Reading a nanobody interface on the GajA-like protein of Cyanophyceae

The surface that this binder covers is mostly helical, with a little loop at its edges. It mixes exposed tyrosines and a phenylalanine with lysines and several acidic residues, so it offers both greasy patches and charges of either sign. The target is the endonuclease GajA/Old nuclease/RecF-like AAA domain-containing protein from Cyanophyceae, and the sequence shown may be only one domain of it. The binder is a nanobody, a single antibody domain that reaches its target through three loops, CDR1, CDR2 and CDR3. All structures and outcomes here are computed, not measured, and experiments might show different effects on binding.

Target sequence: MEKIEIKEFAGIKDITIEVKQINILIGPQASGKSIIAKLLYYFKNFIFEIMDAAEELKSVRDLNKEYQQKFKDYFPPSSWGNRNFSIRYYLNLDSIEISRKKPRLKLKHLT
Starting binder sequence: QVQLVESGGGLVQPGRSLRLSCAASGYVSISFRSAWYRQAPGKQRELVASIRSSGRTTYADSVKGRFTISRDNGKNTVYLQMNSLKPEDTAVYYCNVFHGMYWGQGTQVTVSS

Folding the sequences together gives this model.
Amino acid sequence: MEKIEIKEFAGIKDITIEVKQINILIGPQASGKSIIAKLLYYFKNFIFEIMDAAEELKSVRDLNKEYQQKFKDYFPPSSWGNRNFSIRYYLNLDSIEISRKKPRLKLKHLT
Amino acid sequence: QVQLVESGGGLVQPGRSLRLSCAASGYVSISFRSAWYRQAPGKQRELVASIRSSGRTTYADSVKGRFTISRDNGKNTVYLQMNSLKPEDTAVYYCNVFHGMYWGQGTQVTVSS
Repeated sequence: MEKIEIKEFAGIKDITIEVKQINILIGPQASGKSIIAKLLYYFKNFIFEIMDAAEELKSVRDLNKEYQQKFKDYFPPSSWGNRNFSIRYYLNLDSIEISRKKPRLKLKHLT
Repeated sequence: QVQLVESGGGLVQPGRSLRLSCAASGYVSISFRSAWYRQAPGKQRELVASIRSSGRTTYADSVKGRFTISRDNGKNTVYLQMNSLKPEDTAVYYCNVFHGMYWGQGTQVTVSS
């Protein structure tokens, strides 16, 4: 099971997309299509790095801090919109949430 | 559009060097995890080198000390410096990002006298 929920981010009000096929992922608007692809790229990279760190018995604390900064670099804050937002990505039993309650950005890995 | 373009392959004599490049375009960034794989005729594709978001690198035992993976984030390009090439390094070399989701078309490396 793979899905993404987006609320109040980059012009997207509230959408949930199941990631069964790439065509299903791109059902939203053209500009939303690019944002959704970038979000999937971001989240999938993060989840694989968490899995790699766990297998090698390495700390994930620096990885979380690094990926908060990568989010800002990959999605410039000027593109987020002016509201608090939340984005949650699900892969099987894992989920990752990135959210903003002004002025704070939080990234969480939930199981 | 996402494109990965490998270059720098060719025919060289044993003991020589080659530098492969992979330029990424579209929404992907090589500043996450990037990797080089190779596939010799009749063999399975194997990992040669990878570089993680942190810059940490991993190498196959057969290439350690001879190959170096690096990147230039400003050019969105990942490199493979291949020194002391051997005939057994002959293969098509592929650039990979997104943990196997995006692959280049490959560049041929042939090491023979």

Numbering runs sequentially along each chain. In the starting model, CDR1 of the binder placed Y27 on the target's A37 and K38, and F32 in a cluster of Y41, Y42, N45, Y67, K70 and Y74. In CDR2, the binder's R52 formed a salt bridge with the target's E56, while S53 and S54 hydrogen-bonded nearby. In CDR3, F98 lay on the target's Y41 and K44, and H99 on its F48. Each step below changed the best design so far, called the incumbent.

The first step was the mutation Y27->W in CDR1. The old tyrosine lay against the target's A37 and K38, and its backbone hydrogen-bonded to Y74. If Y27->W is introduced into the binder, binding to the target is predicted to improve, so W27 entered the incumbent. The tryptophan kept those contacts and added Y41, while the binder's R52 also came to rest on the target's D52. The larger aromatic surface probably helped.

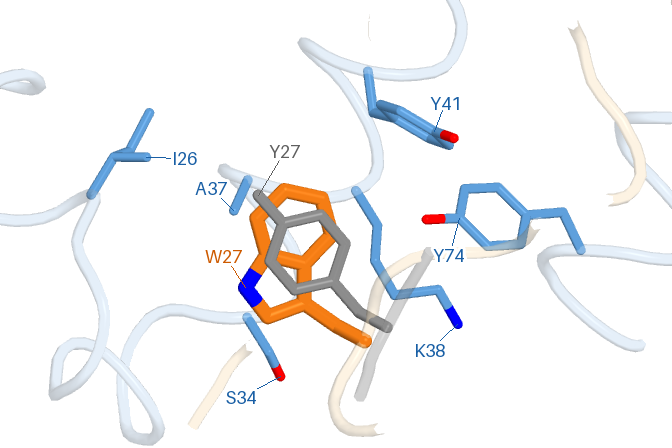
Y27->W in CDR1, with the old side chain in gray, the new one in orange and target residues, including A37, K38, Y41 and Y74, in blue. Each close-up shows one of several predicted models, with close polar atoms joined by dashes; some don't hold up in repeat predictions, and the text doesn't count them.

The second step was S53->N in CDR2. Serine 53 hydrogen-bonded to the target's E66 through its side chain and to E49 through its backbone, and touched Y67 and K70. S53->N was predicted to be strongly detrimental to binding the target relative to the incumbent, which stayed in place. Yet the asparagine kept those contacts and added more with E49 and K70. The binder's S29 lost its contact with Y74, and S54 its backbone hydrogen bond to E66. These small losses do not fully explain so large a drop; the bulkier side chain may have fitted poorly.

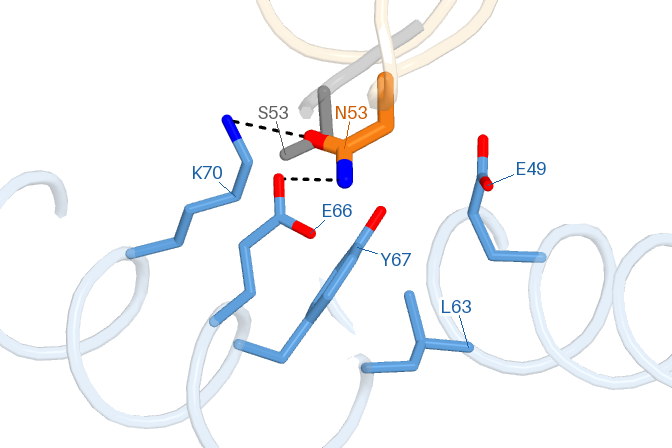
S53->N in CDR2, beside the target's E49, E66, Y67 and K70.

The third step combined W27->Y/R52->G/F98->A. The binder's W27 covered the target's A37, K38 and Y41, R52 formed salt bridges with D52 and E56, and F98 covered Y41 and K44. Predicted status of W27->Y/R52->G/F98->A: affinity about the same as the incumbent's, which was kept. Tyrosine 27 gave up Y41, glycine 52 had only marginal contact with E49, and alanine 98 kept Y41 alone. New contacts elsewhere, such as a backbone hydrogen bond from the binder's R33 to N45, may have offset these losses, but the individual effects cannot be separated.

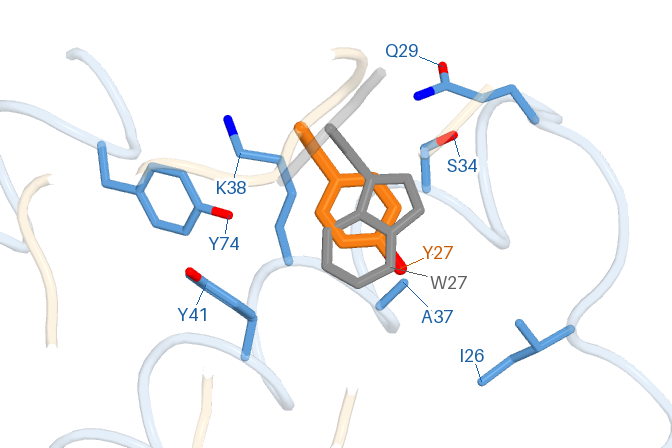
W27->Y in CDR1, near the target's A37, K38, Y41 and Y74.

The fourth step was F32->W/S53->T. Phenylalanine 32 sat among the target's Y41, Y42, N45, Y67, K70 and Y74, while S53 bonded with E49 and E66. Within the binding region of the binder, F32->W/S53->T was predicted to disfavor binding strongly, and the incumbent stayed. The model could not place the variant reliably, so there were no new contacts to interpret. Both replacements are larger than the residues they replaced, and crowding is a plausible cause.

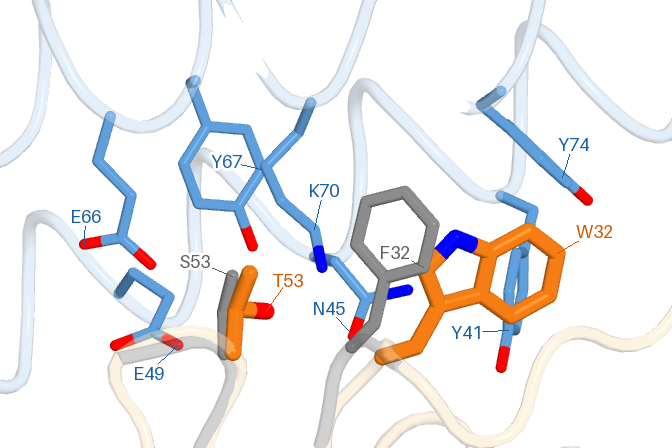
F32->W/S53->T laid onto the earlier design's pose, near the target's Y41, E49, E66, Y67 and K70.

The fifth step was W27->V/S31->Y/S54->V. Tryptophan 27 rested on A37, K38 and Y41 of the target, S31 hydrogen-bonded to K70 through both backbone and side chain, and the backbone of S54 bonded to E66. The predicted binding call for W27->V/S31->Y/S54->V against the target was a large loss, and the incumbent was retained. No dependable placement emerged. Valine lacks tryptophan's broad aromatic face, which may have contributed, though the three mutations were not tested apart.

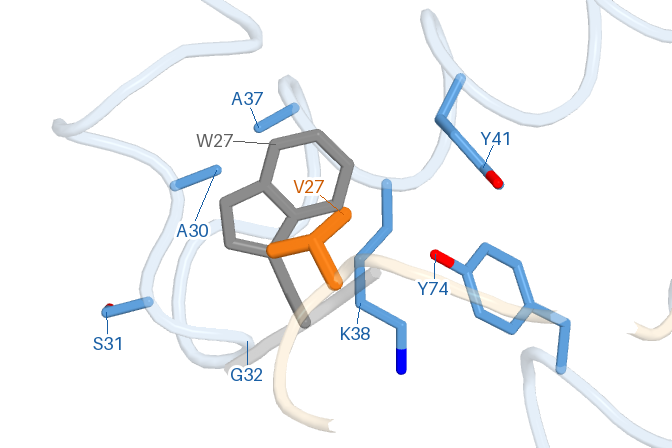
W27->V in CDR1, near the target's A37, K38, Y41 and Y74.

The sixth step was S31->Y/R52->E/H99->W. The binder's S31 bonded to the target's K70, R52 paired with D52 and E56, and H99 lay on F48. If S31->Y/R52->E/H99->W is introduced into the binder, binding to the target is predicted to weaken greatly; the incumbent stood. The model again gave no trustworthy interface. Glutamate 52 would probably repel the target's acidic residues where arginine had attracted them, but the other two changes may share the blame.

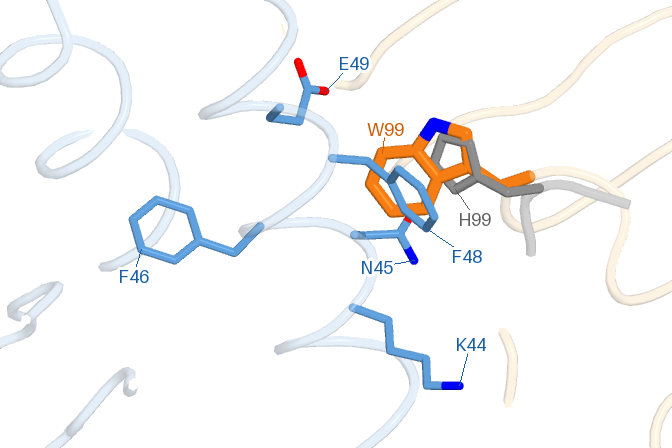
H99->W in CDR3, laid onto the earlier design's pose near the target's K44, F48 and E49.

The seventh step was F98->L/M101->G in CDR3. Phenylalanine 98 covered the target's Y41 and K44, whereas M101 had no lasting contact with the target. F98->L/M101->G was predicted to be beneficial for binding the target relative to the incumbent, and both mutations were carried forward. Leucine 98 kept Y41 and K44 and added F48, and glycine 101 still made no lasting contact. Leucine's compact greasy side chain may suit this patch, though the pair does not show how much each change contributed.

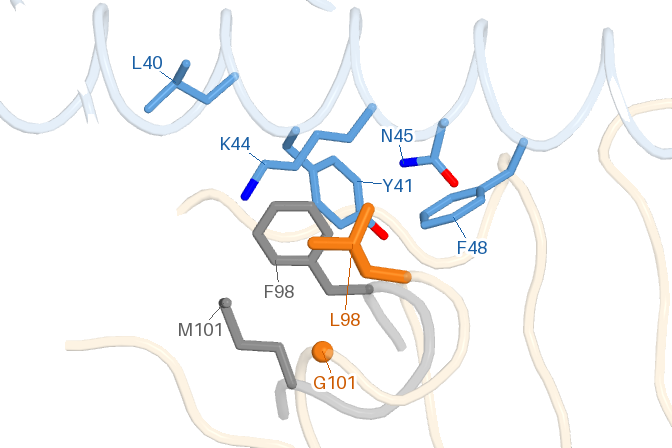
F98->L/M101->G in CDR3, near the target's Y41, K44 and F48.

The eighth step was S53->K. Serine 53 now hydrogen-bonded to both E49 and E66 of the target and touched K70. Predicted status of S53->K: affinity greatly diminished versus the incumbent, which was unchanged. The variant had no reliable placement. Lysine could in principle attract the two glutamates, so its length, or its like charge near K70, may have outweighed that benefit.

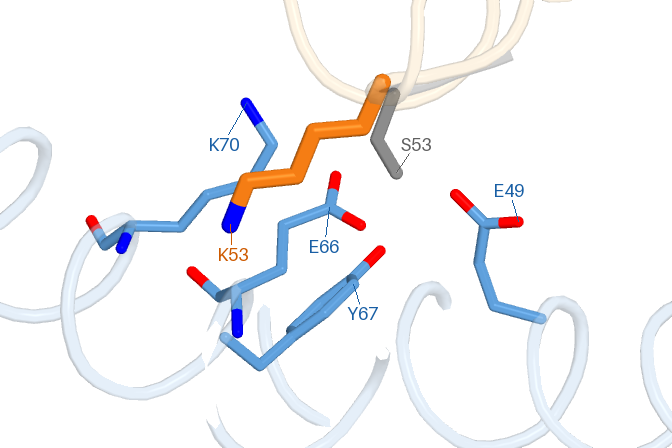
S53->K in CDR2, laid onto the earlier design's pose near the target's E49, E66, Y67 and K70.

The ninth step was S53->R, at the same serine with the same contacts to the target's E49, E66 and K70. Within the binding region of the binder, S53->R was predicted to disfavor binding to the target strongly, and the incumbent remained. Here too the model offered no firm interface. Arginine shares lysine's positive charge and is also much larger than serine, so the same inference applies.

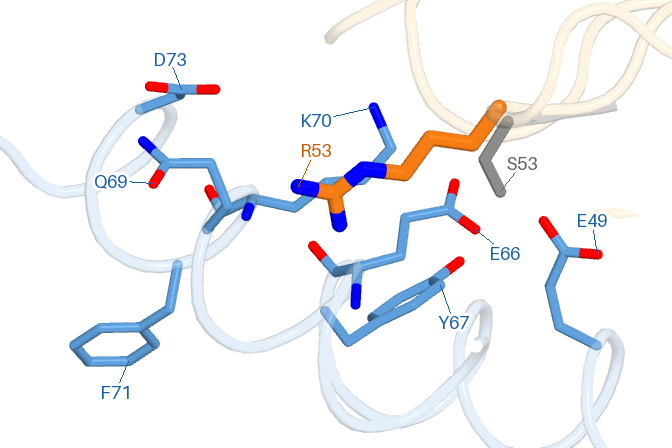
S53->R in CDR2, laid onto the earlier design's pose near the target's E49, E66, K70 and D73.

The tenth step was S53->Y/L98->W. The binder's S53 bonded with E49 and E66, and its L98 lay on Y41, K44 and F48. The predicted binding call for S53->Y/L98->W against the target was a large loss, leaving the incumbent in place. No contacts could be read with confidence. Both positions received bulky aromatics, which may have been too large for the space, but their effects were not separated.

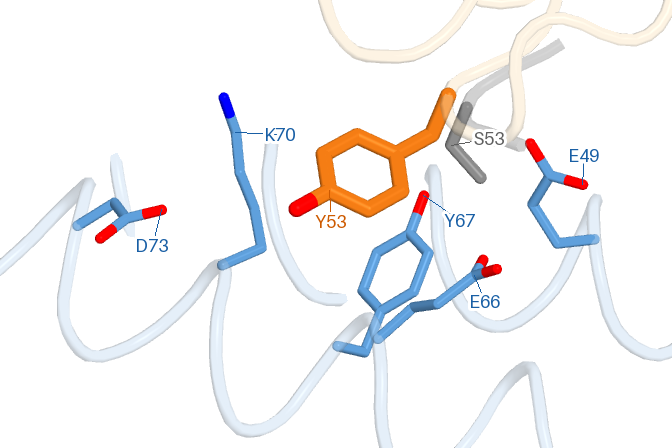
S53->Y in CDR2, near the target's E49, E66, Y67 and K70.

The eleventh step was T58->N, at the edge of CDR2, where the threonine had no lasting contact with the target. If T58->N is introduced into the binder, binding to the target is predicted to stay about the same, and the incumbent was kept. Asparagine made no lasting contact either, which fits a position outside the working interface.

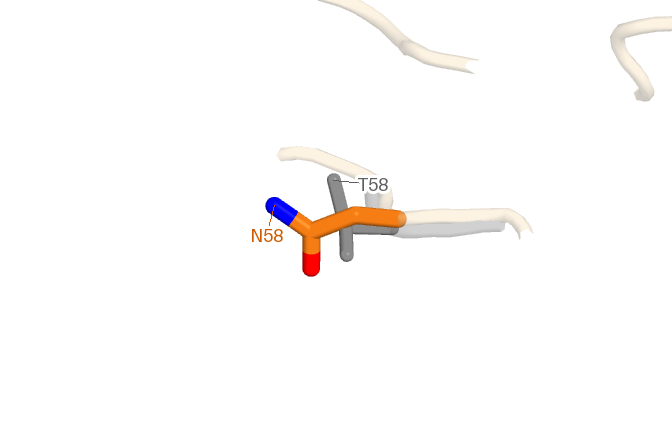
T58->N in CDR2, with no target residue close enough to be drawn.

The twelfth step was W27->Y/V28->A/H99->Y. Tryptophan 27 covered the target's A37, K38 and Y41, V28 touched Y41, and H99 touched F48. W27->Y/V28->A/H99->Y was predicted to be neutral for binding the target relative to the incumbent, which stayed. Tyrosine 27 and alanine 28 kept their predecessors' contacts. Tyrosine 99 added E49 and a hydrogen bond to D52, while the binder's L98 lost F48. That gain and loss may have balanced.

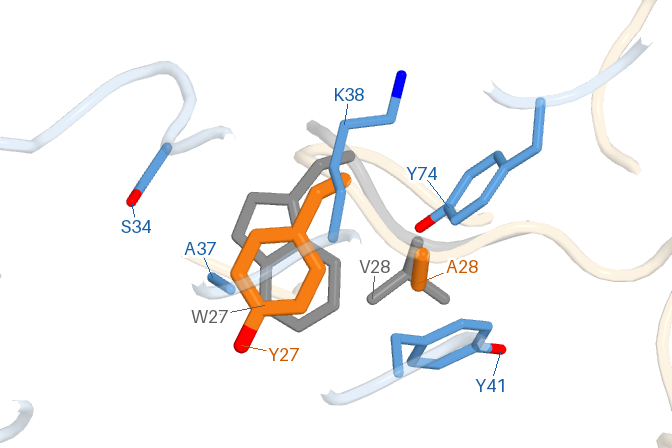
W27->Y/V28->A in CDR1, near the target's A37, K38, Y41 and Y74.

The thirteenth step was I30->V/S34->M/R56->Y. Neither I30 nor S34 of the binder had a lasting contact with the target; R56 formed a salt bridge with E56 but also sat near the like-charged K58. Predicted status of I30->V/S34->M/R56->Y: affinity improved over the incumbent, so all three mutations were adopted. Valine 30 remained out of contact, methionine 34 just reached Y41, and tyrosine 56 just reached K58. Removing a positive charge from beside K58 may have helped, but no single mutation can claim the gain.

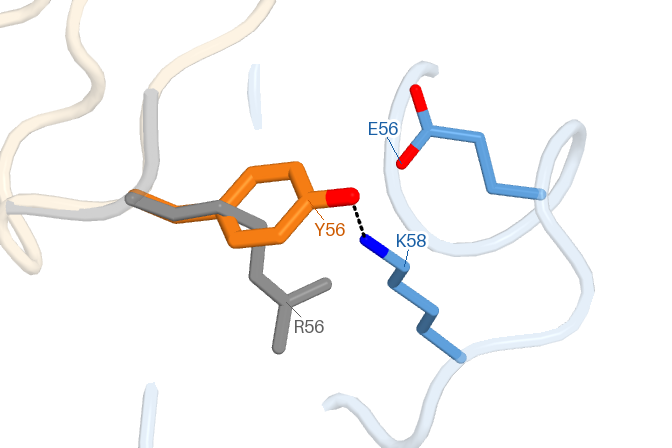
R56->Y in CDR2, near the target's E56 and K58.

The fourteenth step was S31->T/L98->Q. The binder's S31 bonded to K70, and L98 covered Y41, K44 and F48. Within the binding region of the binder, S31->T/L98->Q was predicted to disfavor binding to the target, and the incumbent held. Threonine 31 kept both hydrogen bonds to K70, but glutamine 98 kept only Y41. A polar side chain probably suits this greasy contact less well than leucine.

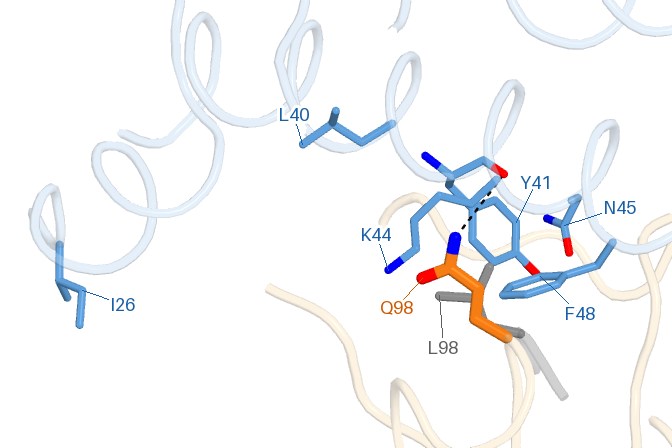
L98->Q in CDR3, near the target's Y41, K44 and F48.

The fifteenth step was W27->L/R52->Y/Y56->W. Tryptophan 27 lay on A37, K38 and Y41 of the target, R52 paired with E56, and Y56 grazed K58. The predicted binding call for W27->L/R52->Y/Y56->W against the target was a loss, and the incumbent stayed. Tyrosine 52 gained contacts with A53, E56, K58 and L63, and tryptophan 56 settled on K58. Leucine 27, however, only brushed Y41, and the binder's S29 and S31 lost contacts as well. The weakened CDR1 contact may have outweighed the CDR2 gains.

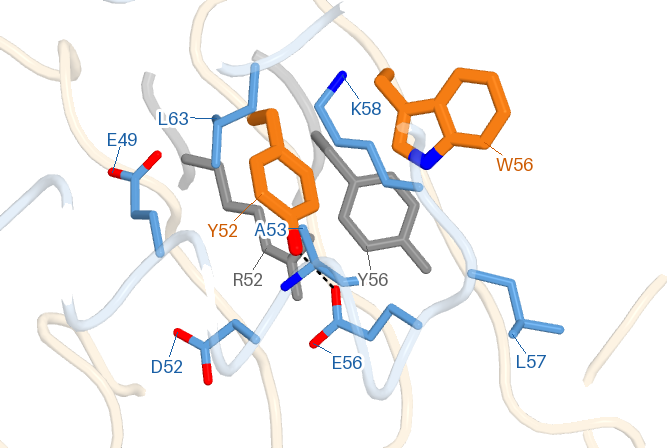
R52->Y/Y56->W in CDR2, near the target's A53, E56, K58 and L63.

The sixteenth step was S31->N/R52->K/Y56->T. The binder's S31 bonded to K70, R52 paired with E56, and Y56 touched K58 only lightly. If S31->N/R52->K/Y56->T is introduced into the binder, binding to the target is predicted to stay about the same; the incumbent was not replaced. Asparagine 31 kept the hydrogen bonds and lysine 52 the salt bridge, while threonine 56 lost its slight contact. Conserved polarity and charge probably explain the small effect.

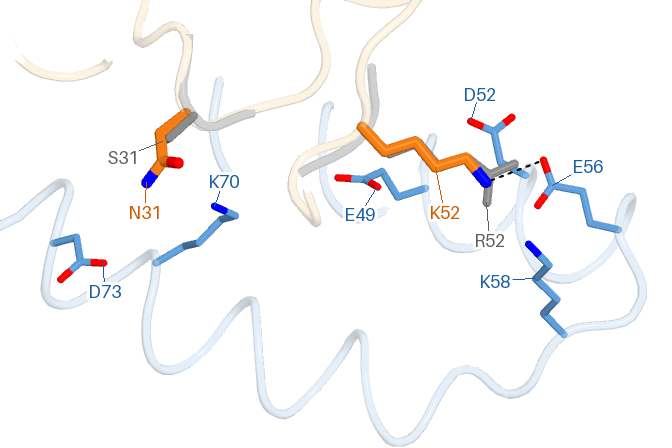
S31->N/R52->K in CDR1 and CDR2, near the target's D52, E56, K58 and K70.

The seventeenth step was L98->M, at the leucine resting on Y41, K44 and F48 of the target. L98->M was predicted to be detrimental to binding the target relative to the incumbent, which remained. Methionine kept Y41 and K44 but lost F48. Because this mutation stood alone, it suggests that leucine's particular shape matters here, beyond its being nonpolar.

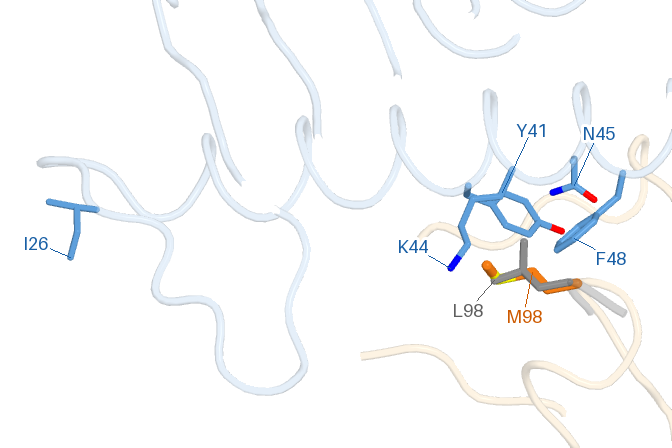
L98->M in CDR3, near the target's Y41, K44 and F48.

The eighteenth step was W27->K/S53->Q. Tryptophan 27 covered A37, K38 and Y41 of the target, and S53 bonded with E49 and E66. Predicted status of W27->K/S53->Q: affinity greatly diminished versus the incumbent, which was retained. No reliable interface was modelled. Lysine 27 would bring a positive charge near the target's K38 in place of an aromatic ring, a likely penalty, but the change at S53 may have contributed too.

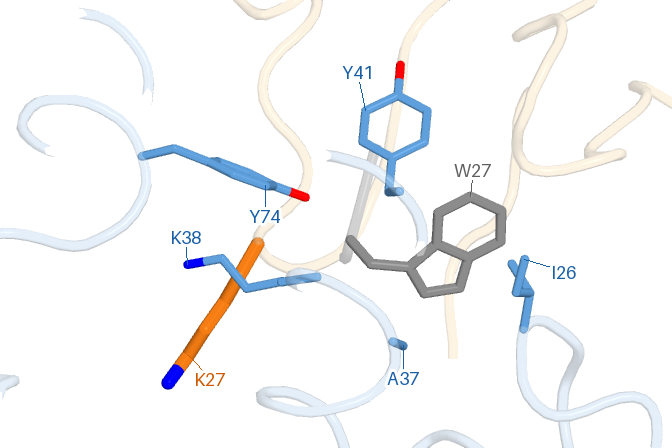
W27->K in CDR1, laid onto the earlier design's pose near the target's A37, K38, Y41 and Y74.

The best design overall was therefore the one adopted at the thirteenth step. It carried Y27->W, I30->V, S34->M, R56->Y, F98->L and M101->G, and its predicted binding was far better than the starting design's.

Final binder sequence: QVQLVESGGGLVQPGRSLRLSCAASGWVSVSFRMAWYRQAPGKQRELVASIRSSGYTTYADSVKGRFTISRDNGKNTVYLQMNSLKPEDTAVYYCNVLHGGYWGQGTQVTVSS

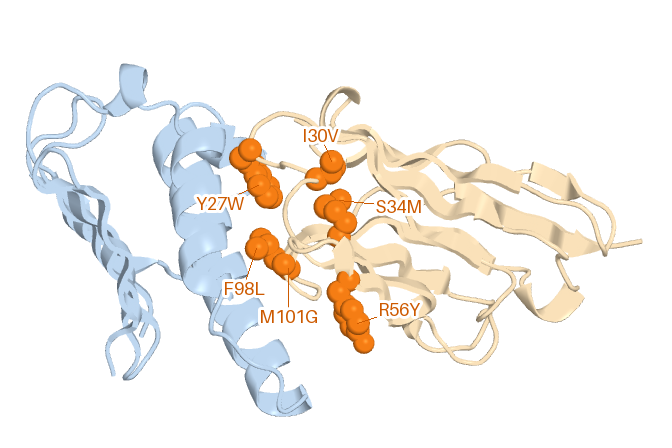
The whole final complex, with the target in pale blue, the binder in pale orange and the side chains that differ from the start as orange spheres.

Taken together, the predictions favor a binder that fills the target's greasy patches closely and keeps small polar groups where its helices offer hydrogen bonds. At binder position 27, they favor a broad aromatic over A37, K38 and Y41. Tryptophan beat tyrosine in the direct comparison, though tyrosine was tolerated within two combinations; valine, leucine and lysine appeared only in combinations that lost. Phenylalanine 32 touched more target residues than any other side chain in the final model, and its one replacement, tryptophan, fell within a failed pair.

Position 53 gave the firmest warning. Serine faced the target's E49, E66 and K70, and every larger replacement accompanied a large predicted loss, including asparagine, lysine and arginine tested alone. At position 98, leucine was favored over Y41, K44 and F48: methionine alone was worse, and glutamine and tryptophan sat in losing pairs. Alanine was tolerated in one combination made before leucine was introduced.

At position 52, a positive charge suited the target's E56. Lysine served within a neutral combination, and so did glycine, so the charge may help without being essential; glutamate is best avoided, though it was tested only alongside other changes. Position 31 favored a small polar residue near K70, with asparagine tolerated and tyrosine present only in failures. At position 56, the predictions leaned toward an uncharged residue near K58, again without an isolated test. Position 58 looked free to vary, at least to asparagine. The main things to avoid are bulk at position 53, loss of the aromatic at position 27, and acidic side chains facing the target's own acids.